# Tuning a minibinder against an ABM domain-containing protein

The target is an ABM domain-containing protein from Actinomycetes, possibly a single domain of it: MSAEASKGEVVVVTRFKVDPANIEELKAKHDSLVSALRPVASGPREAELGRVDDQTWAVVWRWDTAEQLRTAQQNAQSIPEVAAAFALISDVSGEAVEVAQRV

The starting minibinder has 85 residues: SPSPFELFERLLEVVFPKDPEIRERFLAVFEELEERQSEEKLLRVIAQFLEGFAQNAEENGVDIDSEEFKAIRREVRERLRRARQ

A model of the two together, with the target as the first chain:
């Protein structure tokens, strides 16, 4: 077990509001978005959708490298599934976290 | 005034002028959204699309200085301002 994470690994956490009635559709659109993105950007390696509270949810996307993340960001506007997911959410905020250690 | 669908269609011609297949895929998604989303949410989708291209204009090969891109951006911004009041 190495004490340090792979160089360049990034986790992106995105928080947003979503109408509770739309959660099942959001899950489906998130799945479709990740599936469409992987051929283009070789990631995310892992993608999780989780609940913070009744109306606040988050996605946690793990990227092996910052370069893969940049490729995804550069191509997002050419991926129709982005529009479909974005339509379901509001008050979107996010941050990229460079992984310094994994235990 | 143009519908959100007409604004989006015009925008797709600006950003994907040589790829009718990708434009059709985007329009199919937008038609589905029109059935279930408010005008404000549809405009928010277009606004996010516009801002994404503006932020990555060089990489995407989009002329954000074109009069058509700017006109669409202004129209969407104004309508969102009114819808949120």
């Amino acid at each position: 077990m190495s004490a340090e994470a792979s160089k360049g690994e990034v986790v992106v956490v995105t928080r947003f509001k979503v109408d509770p009635a739309n959660i099942e559709e959001l899950k489906a659109k998130h799945d479709s978005l990740v599936s469409a993105l992987r051929p283009v950007a070789s990631g995310p390696r892992e993608a999780e959708l989780g609940r913070v509270d009744d109306q606040t949810w988050a996605v946690v996307w793990r990227w092996d490298t910052a370069e893969q993340l940049r490729t995804a960001q550069q191509n997002a506007q050419s991926i129709p599934e982005v529009a479909a997911a974005f339509a379901l959410i509001s008050d979107v905020s996010g941050e990229a976290v460079e992984v310094a250690q994994r235990v | 005034s143009p519908s959100p669908f007409e604004l989006f269609e015009r925008l797709l011609e600006v950003v994907f002028p040589k790829d009718p297949e990708i434009r059709e895929r985007f329009l199919a998604v937008f038609e589905e959204l029109e059935e279930r989303q408010s005008e404000e949410k549809l405009l928010r989708v277009i606004a996010q699309f516009l801002e994404g291209f503006a932020q990555n204009a060089e990489e995407n090969g989009v002329d954000i200085d074109s009069e058509e891109f700017k006109a669409i951006r202004r129209e969407v911004r104004e309508r969102l301002r009114r819808a949120r009041q």

The site centres on a mostly helical stretch of the target from Q74 to A87, where polar Q77 and S78 lead into nonpolar I79, P80, F86 and several alanines. Target E25 and K29 add a charged patch. The binder meets this surface mainly with its second and third helices.

All structures and outcomes here are computed predictions, and none has been tested experimentally. Each candidate makes replacements in the current lead, initially the starting design, and is compared with it.

## Candidate 1

What happens with I22V + E32Q, both in the binder's second helix?

Result: Predicted binding is much weaker, and the model cannot place the binder reliably. In the lead, I22 touches target S78 and E32 forms a salt bridge with target K29. Valine is shorter and glutamine is uncharged, so either could be responsible.

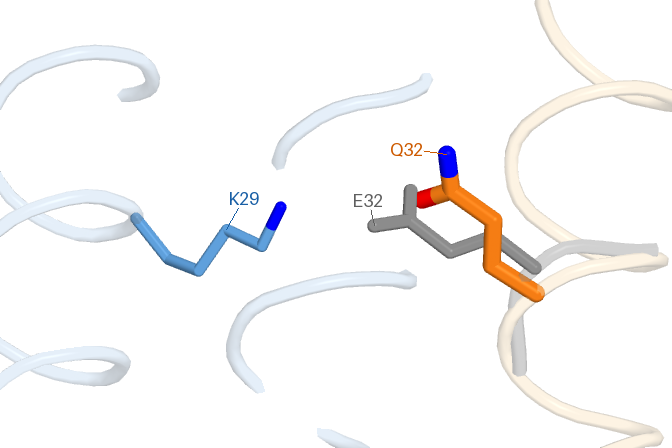
Binder E32Q near target K29, with the old side chain gray, the new one orange and the target blue. Throughout, dashed lines are the polar contacts of just the one model drawn; the description keeps to bonds found in a majority of the models.

## Candidate 2

How does F16Y + E32Q fare?

Result: It scores far below the lead, with no dependable binding geometry. Binder loop residue F16, which rests against target S78, gains a hydroxyl. Sharing E32Q with the previous candidate makes the lost charge a suspect, but does not isolate it.

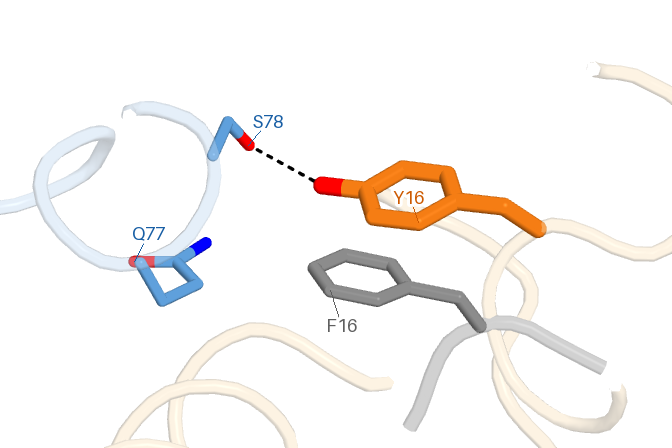
Binder F16Y beside target Q77 and S78.

## Candidate 3

What does F26Y + R36E do in the second helix?

Result: The pair is predicted to be strongly deleterious, leaving the complex uncertain. In the lead, F26 lies against target S78, I79 and P80, where a hydroxyl may be hard to bury. Binder R36 pairs with target E25, so reversing its charge could turn attraction into repulsion.

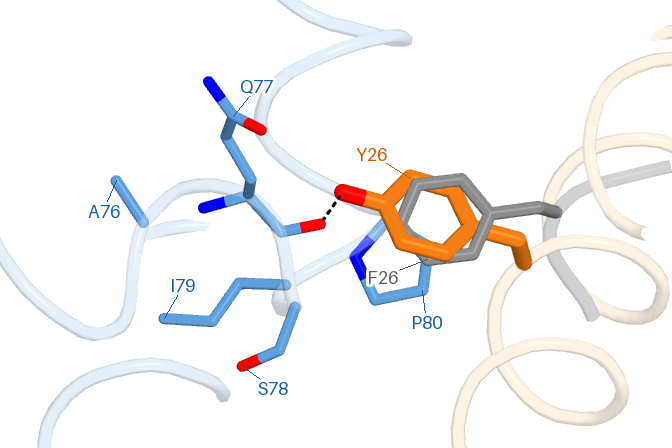
Binder F26Y with the target stretch from A76 to P80.

## Candidate 4

What is the effect of R25L alone?

Result: The design is far less likely to bind, by the model, and has no reliable placement. Binder R25, in the second helix, leans on target P80. Leucine might seem a natural partner for proline, so the loss suggests that arginine's reach or charge matters.

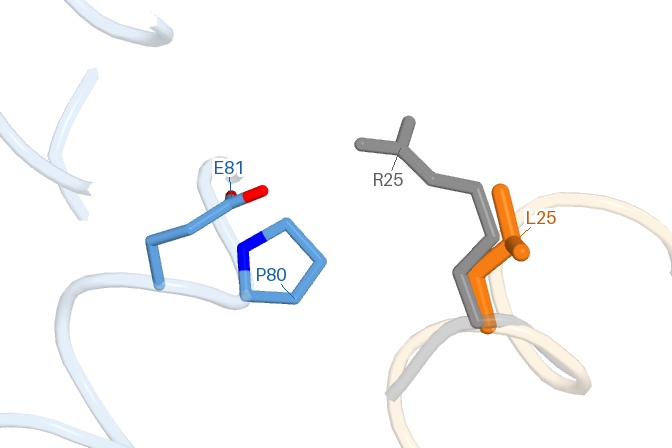
Binder R25L, laid onto the earlier design's pose, with target P80 and E81.

## Candidate 5

How does F26W + R36H compare?

Result: Predicted binding is sharply reduced, and no convincing complex emerges. Tryptophan may be too bulky for the place F26 holds against target S78, I79 and P80. Histidine, shorter and mostly neutral, probably cannot keep R36's salt bridge to target E25.

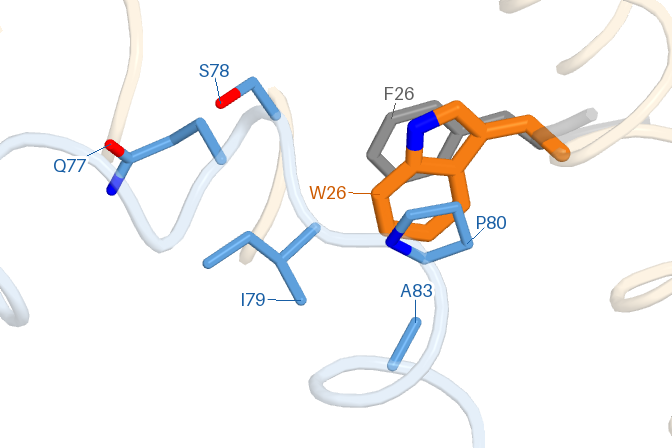
Binder F26W with target Q77 to P80 and A83.

## Candidate 6

What about I22L + N60L, in the second and third helices?

Result: Predicted binding is much stronger, and this becomes the current lead. Binder residue 22 moves from target S78 to P80, whose nonpolar ring plausibly suits it better. Residue 60 stays peripheral, grazing target Q77 and S78 instead of Q74 and Q77.

Elsewhere, binder R25 gains a salt bridge with target E81, F49 settles against target Q77 and V82, and E32 no longer sits near the like charge of target E25. The gain may reflect this wider adjustment, and neither replacement can be credited alone.

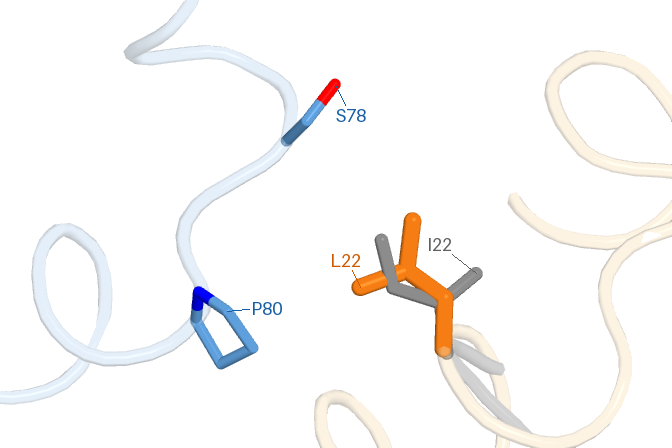
Binder I22L with target S78 and P80.

## Candidate 7

What follows from V45Y + F49W in the third helix?

Result: The candidate scores far below the new lead, and its position on the target is uncertain. In the lead, V45 meets target A83 and A87, while F49 meets target Q77, V82 and A83. Enlarging both may overcrowd a close fit.

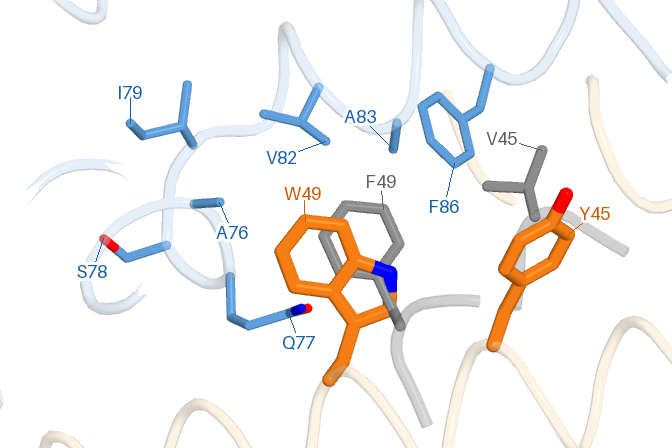
Binder V45Y + F49W with target residues including Q77, V82, A83 and F86.

## Candidate 8

How does the binder respond to Q37M + F49H?

Result: Predicted binding is weaker. Binder loop residue 37 now only brushes target A87, and H49 keeps just a faint touch on target A83, losing Q77 and V82. Binder F26, L33 and V45 also lose contact with target I79, A87 and A83, respectively. A smaller, more polar ring may loosen this nonpolar cluster, though Q37M could contribute.

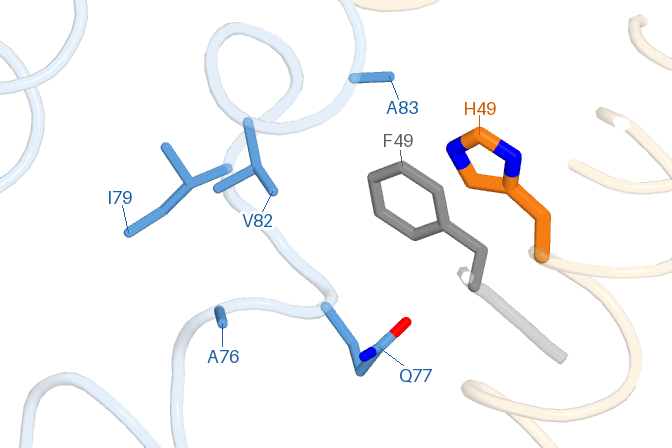
Binder F49H with target A76, Q77, I79, V82 and A83.

## Candidate 9

What comes of F16L + N56T, in the loop and third helix?

Result: Predicted binding is greatly reduced. Binder L16 loses target S78 and finds no lasting partner. T56 skims only target Q77, where asparagine also skims Q73 and Q74. Binder K41 gains target A87, but F49 loses its hold on target Q77, V82 and A83, which may be the larger cost.

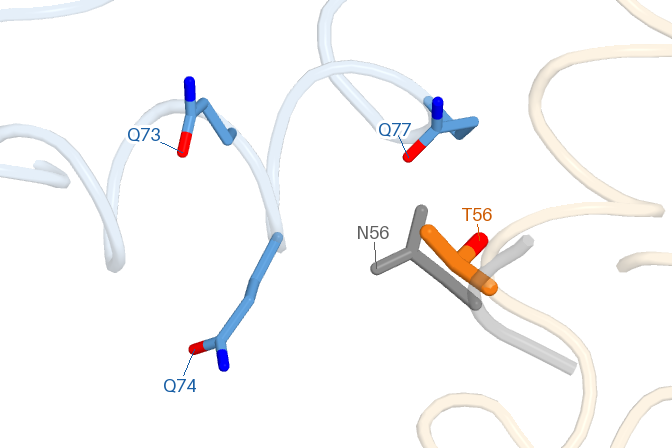
Binder N56T near target Q73, Q74 and Q77.

## Candidate 10

What does R36K change?

Result: Predicted binding is improved, and R36K joins the current lead. Lysine keeps the salt bridge to target E25, while binder K41 gains contact with target A87. The earlier glutamate and histidine candidates are consistent with a need for positive charge here, but the bridge does not explain why lysine beats arginine.

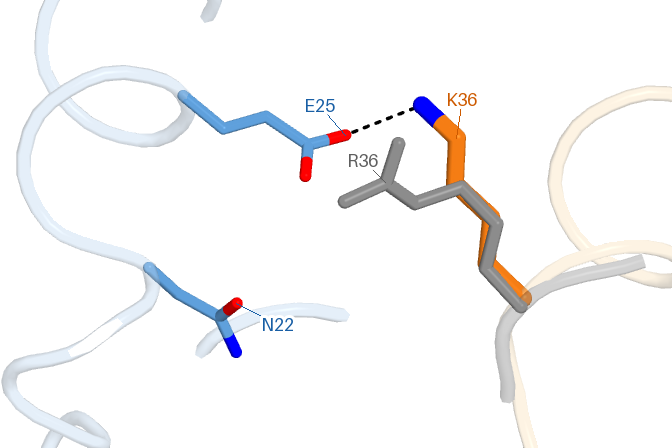
Binder R36K with target N22 and E25.

## Candidate 11

How does Q48E + N56D, adding two acids to the third helix, turn out?

Result: It scores below the lead. Binder E48 still lies against target F86, but D56 loses the light contacts with target Q74 and Q77. Binder F49 trades its packing against target Q77 and V82 for a backbone hydrogen bond to Q77. Binder L60 gains a firmer contact with Q77, while V45 loses target A83. The lost packing may outweigh the gains.

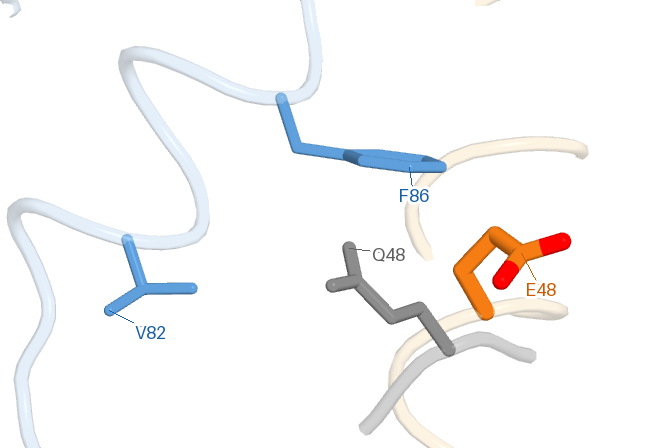
Binder Q48E beside target V82 and F86.

## Candidate 12

What if G52L adds a side chain to the third helix?

Result: The replacement is predicted to be strongly deleterious. Glycine just grazes target Q77, whereas leucine reaches target F86, and binder L60 settles against Q77. These added contacts do not explain the drop. Perhaps glycine allows a close approach that leucine strains.

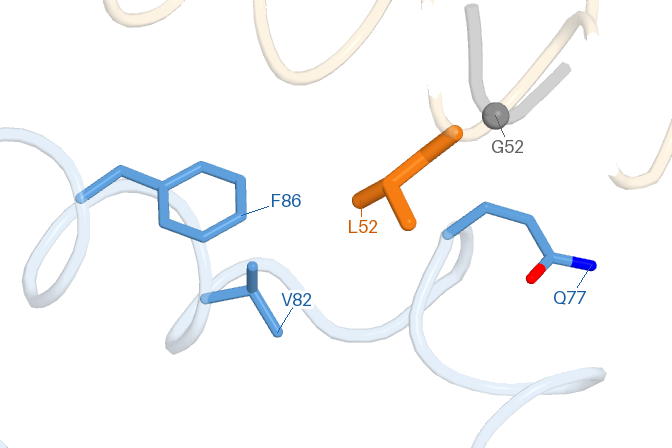
Binder G52L with target Q77, V82 and F86.

## Candidate 13

Where does R25F + V45L stand?

Result: By the model, it is far less likely to bind, and no trustworthy complex forms. Phenylalanine cannot reproduce R25's salt bridge to target E81, and leucine may crowd target A83 and A87. Together with R25L, this suggests that a nonpolar partner for target P80 is not enough at binder position 25.

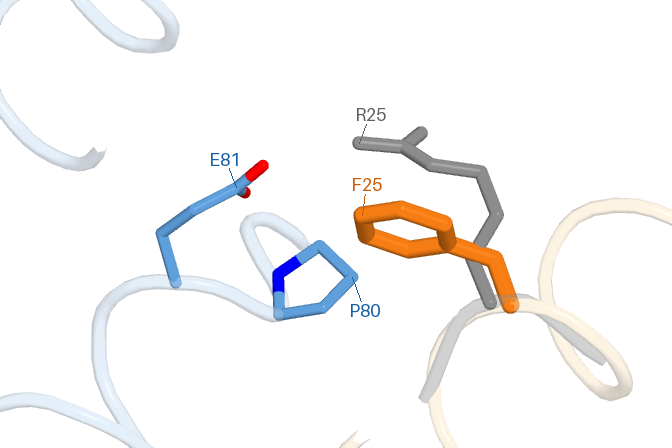
Binder R25F, laid onto the earlier design's pose, with target P80 and E81.

## Candidate 14

What is the outcome of F26Y + E59W?

Result: Predicted binding is much weaker, with the binder's placement unresolved. Tyrosine again adds a hydroxyl to the ring facing target S78, I79 and P80. Tryptophan adds bulk where third-helix E59 touches target Q74, so the cause remains ambiguous.

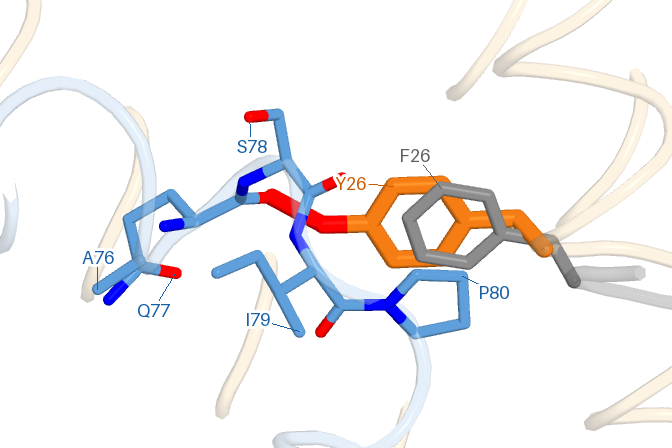
Binder F26Y alongside target A76 to P80.

## Candidate 15

And F26N by itself?

Result: It scores far below the lead and cannot be positioned with confidence. Small, polar asparagine probably cannot cover target S78, I79 and P80 as phenylalanine does. With the tyrosine and tryptophan candidates, this points to a preference for a nonpolar ring of phenylalanine's size.

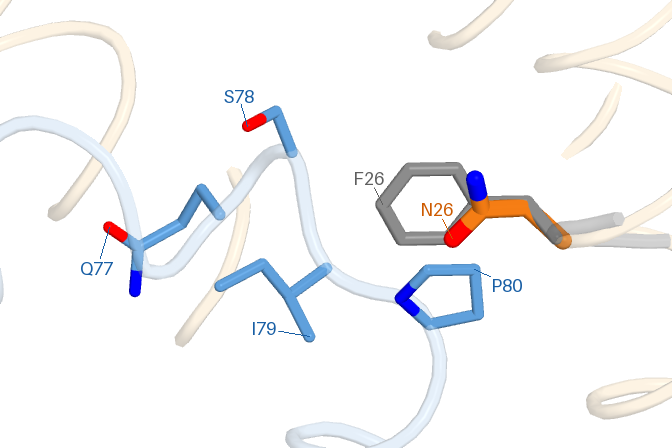
Binder F26N with target Q77, S78, I79 and P80.

## Candidate 16

How does F16H + F53Y, in the loop and third helix, perform?

Result: The pair is predicted to be beneficial and enters the current lead. Binder H16 keeps the contact with target S78, Y53 keeps the one with target Q77, and each adds a hydrogen bond to the Q77 backbone. Satisfying that backbone without sacrificing packing is a plausible reason, although the two contributions cannot be separated.

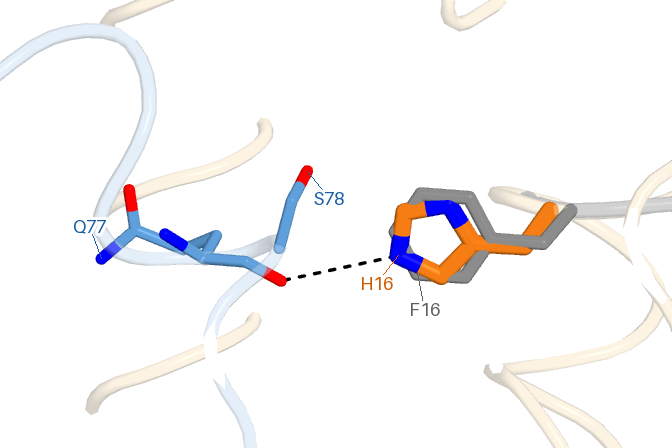
Binder F16H with target Q77 and S78.

## Candidate 17

What difference does L33I make in the second helix?

Result: Predicted binding is essentially unchanged, so the lead keeps L33. Leucine touches target A87, while isoleucine also reaches A83 and A84. Both appear to suit this alanine-rich surface, and the wider contact brings no clear advantage.

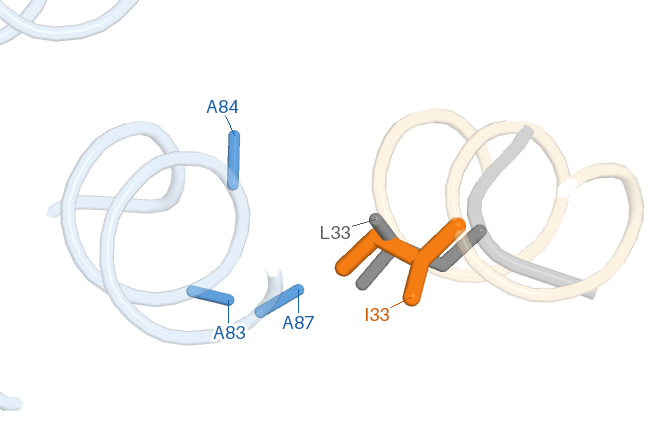
Binder L33I with target A83, A84 and A87.

## The final design

The best design overall is candidate 16: SPSPFELFERLLEVVHPKDPELRERFLAVFEELEEKQSEEKLLRVIAQFLEGYAQNAEELGVDIDSEEFKAIRREVRERLRRARQ

It carries F16H + I22L + R36K + F53Y + N60L. Its predicted binding is far stronger than the starting design's, and its interface is modelled with confidence.

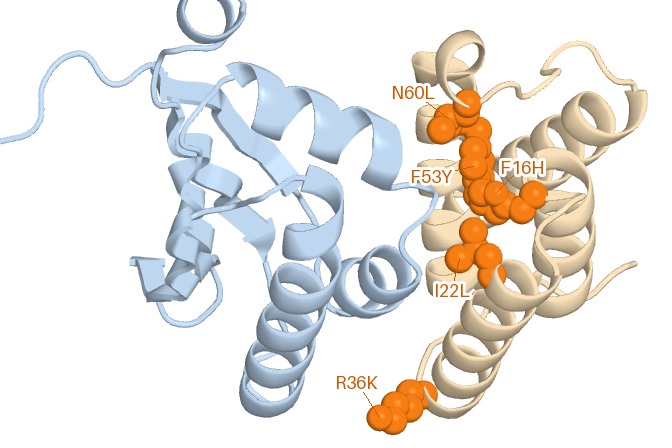
The whole final complex, with the target pale blue, the binder pale orange and side chains that differ from the start as orange spheres.

## What this target wants from a binder

The predictions favor a closely fitted nonpolar centre. Binder L22, F26 and V29 gather around target P80, F49 covers target Q77, V82 and A83, and V45 and L33 meet the target's alanines. Isoleucine serves about equally well at position 33.

Around that centre, they favor polar groups with specific partners. Binder R25 pairs with target E81 and K36 with target E25. Binder H16 and Y53 hydrogen-bond to the backbone of target Q77, and K41 to that of target I89.

The clearest things to avoid, each tested alone, are leucine at binder position 25, asparagine at 26 and leucine in place of G52. Paired replacements also caution, less directly, against enlarging positions 26, 45 or 49, putting histidine at 49, removing the native charge at 32 or 36, and adding acids at 48 and 56. Extra contacts alone do not ensure better predicted binding, and matching size and chemistry to each patch appears to matter more.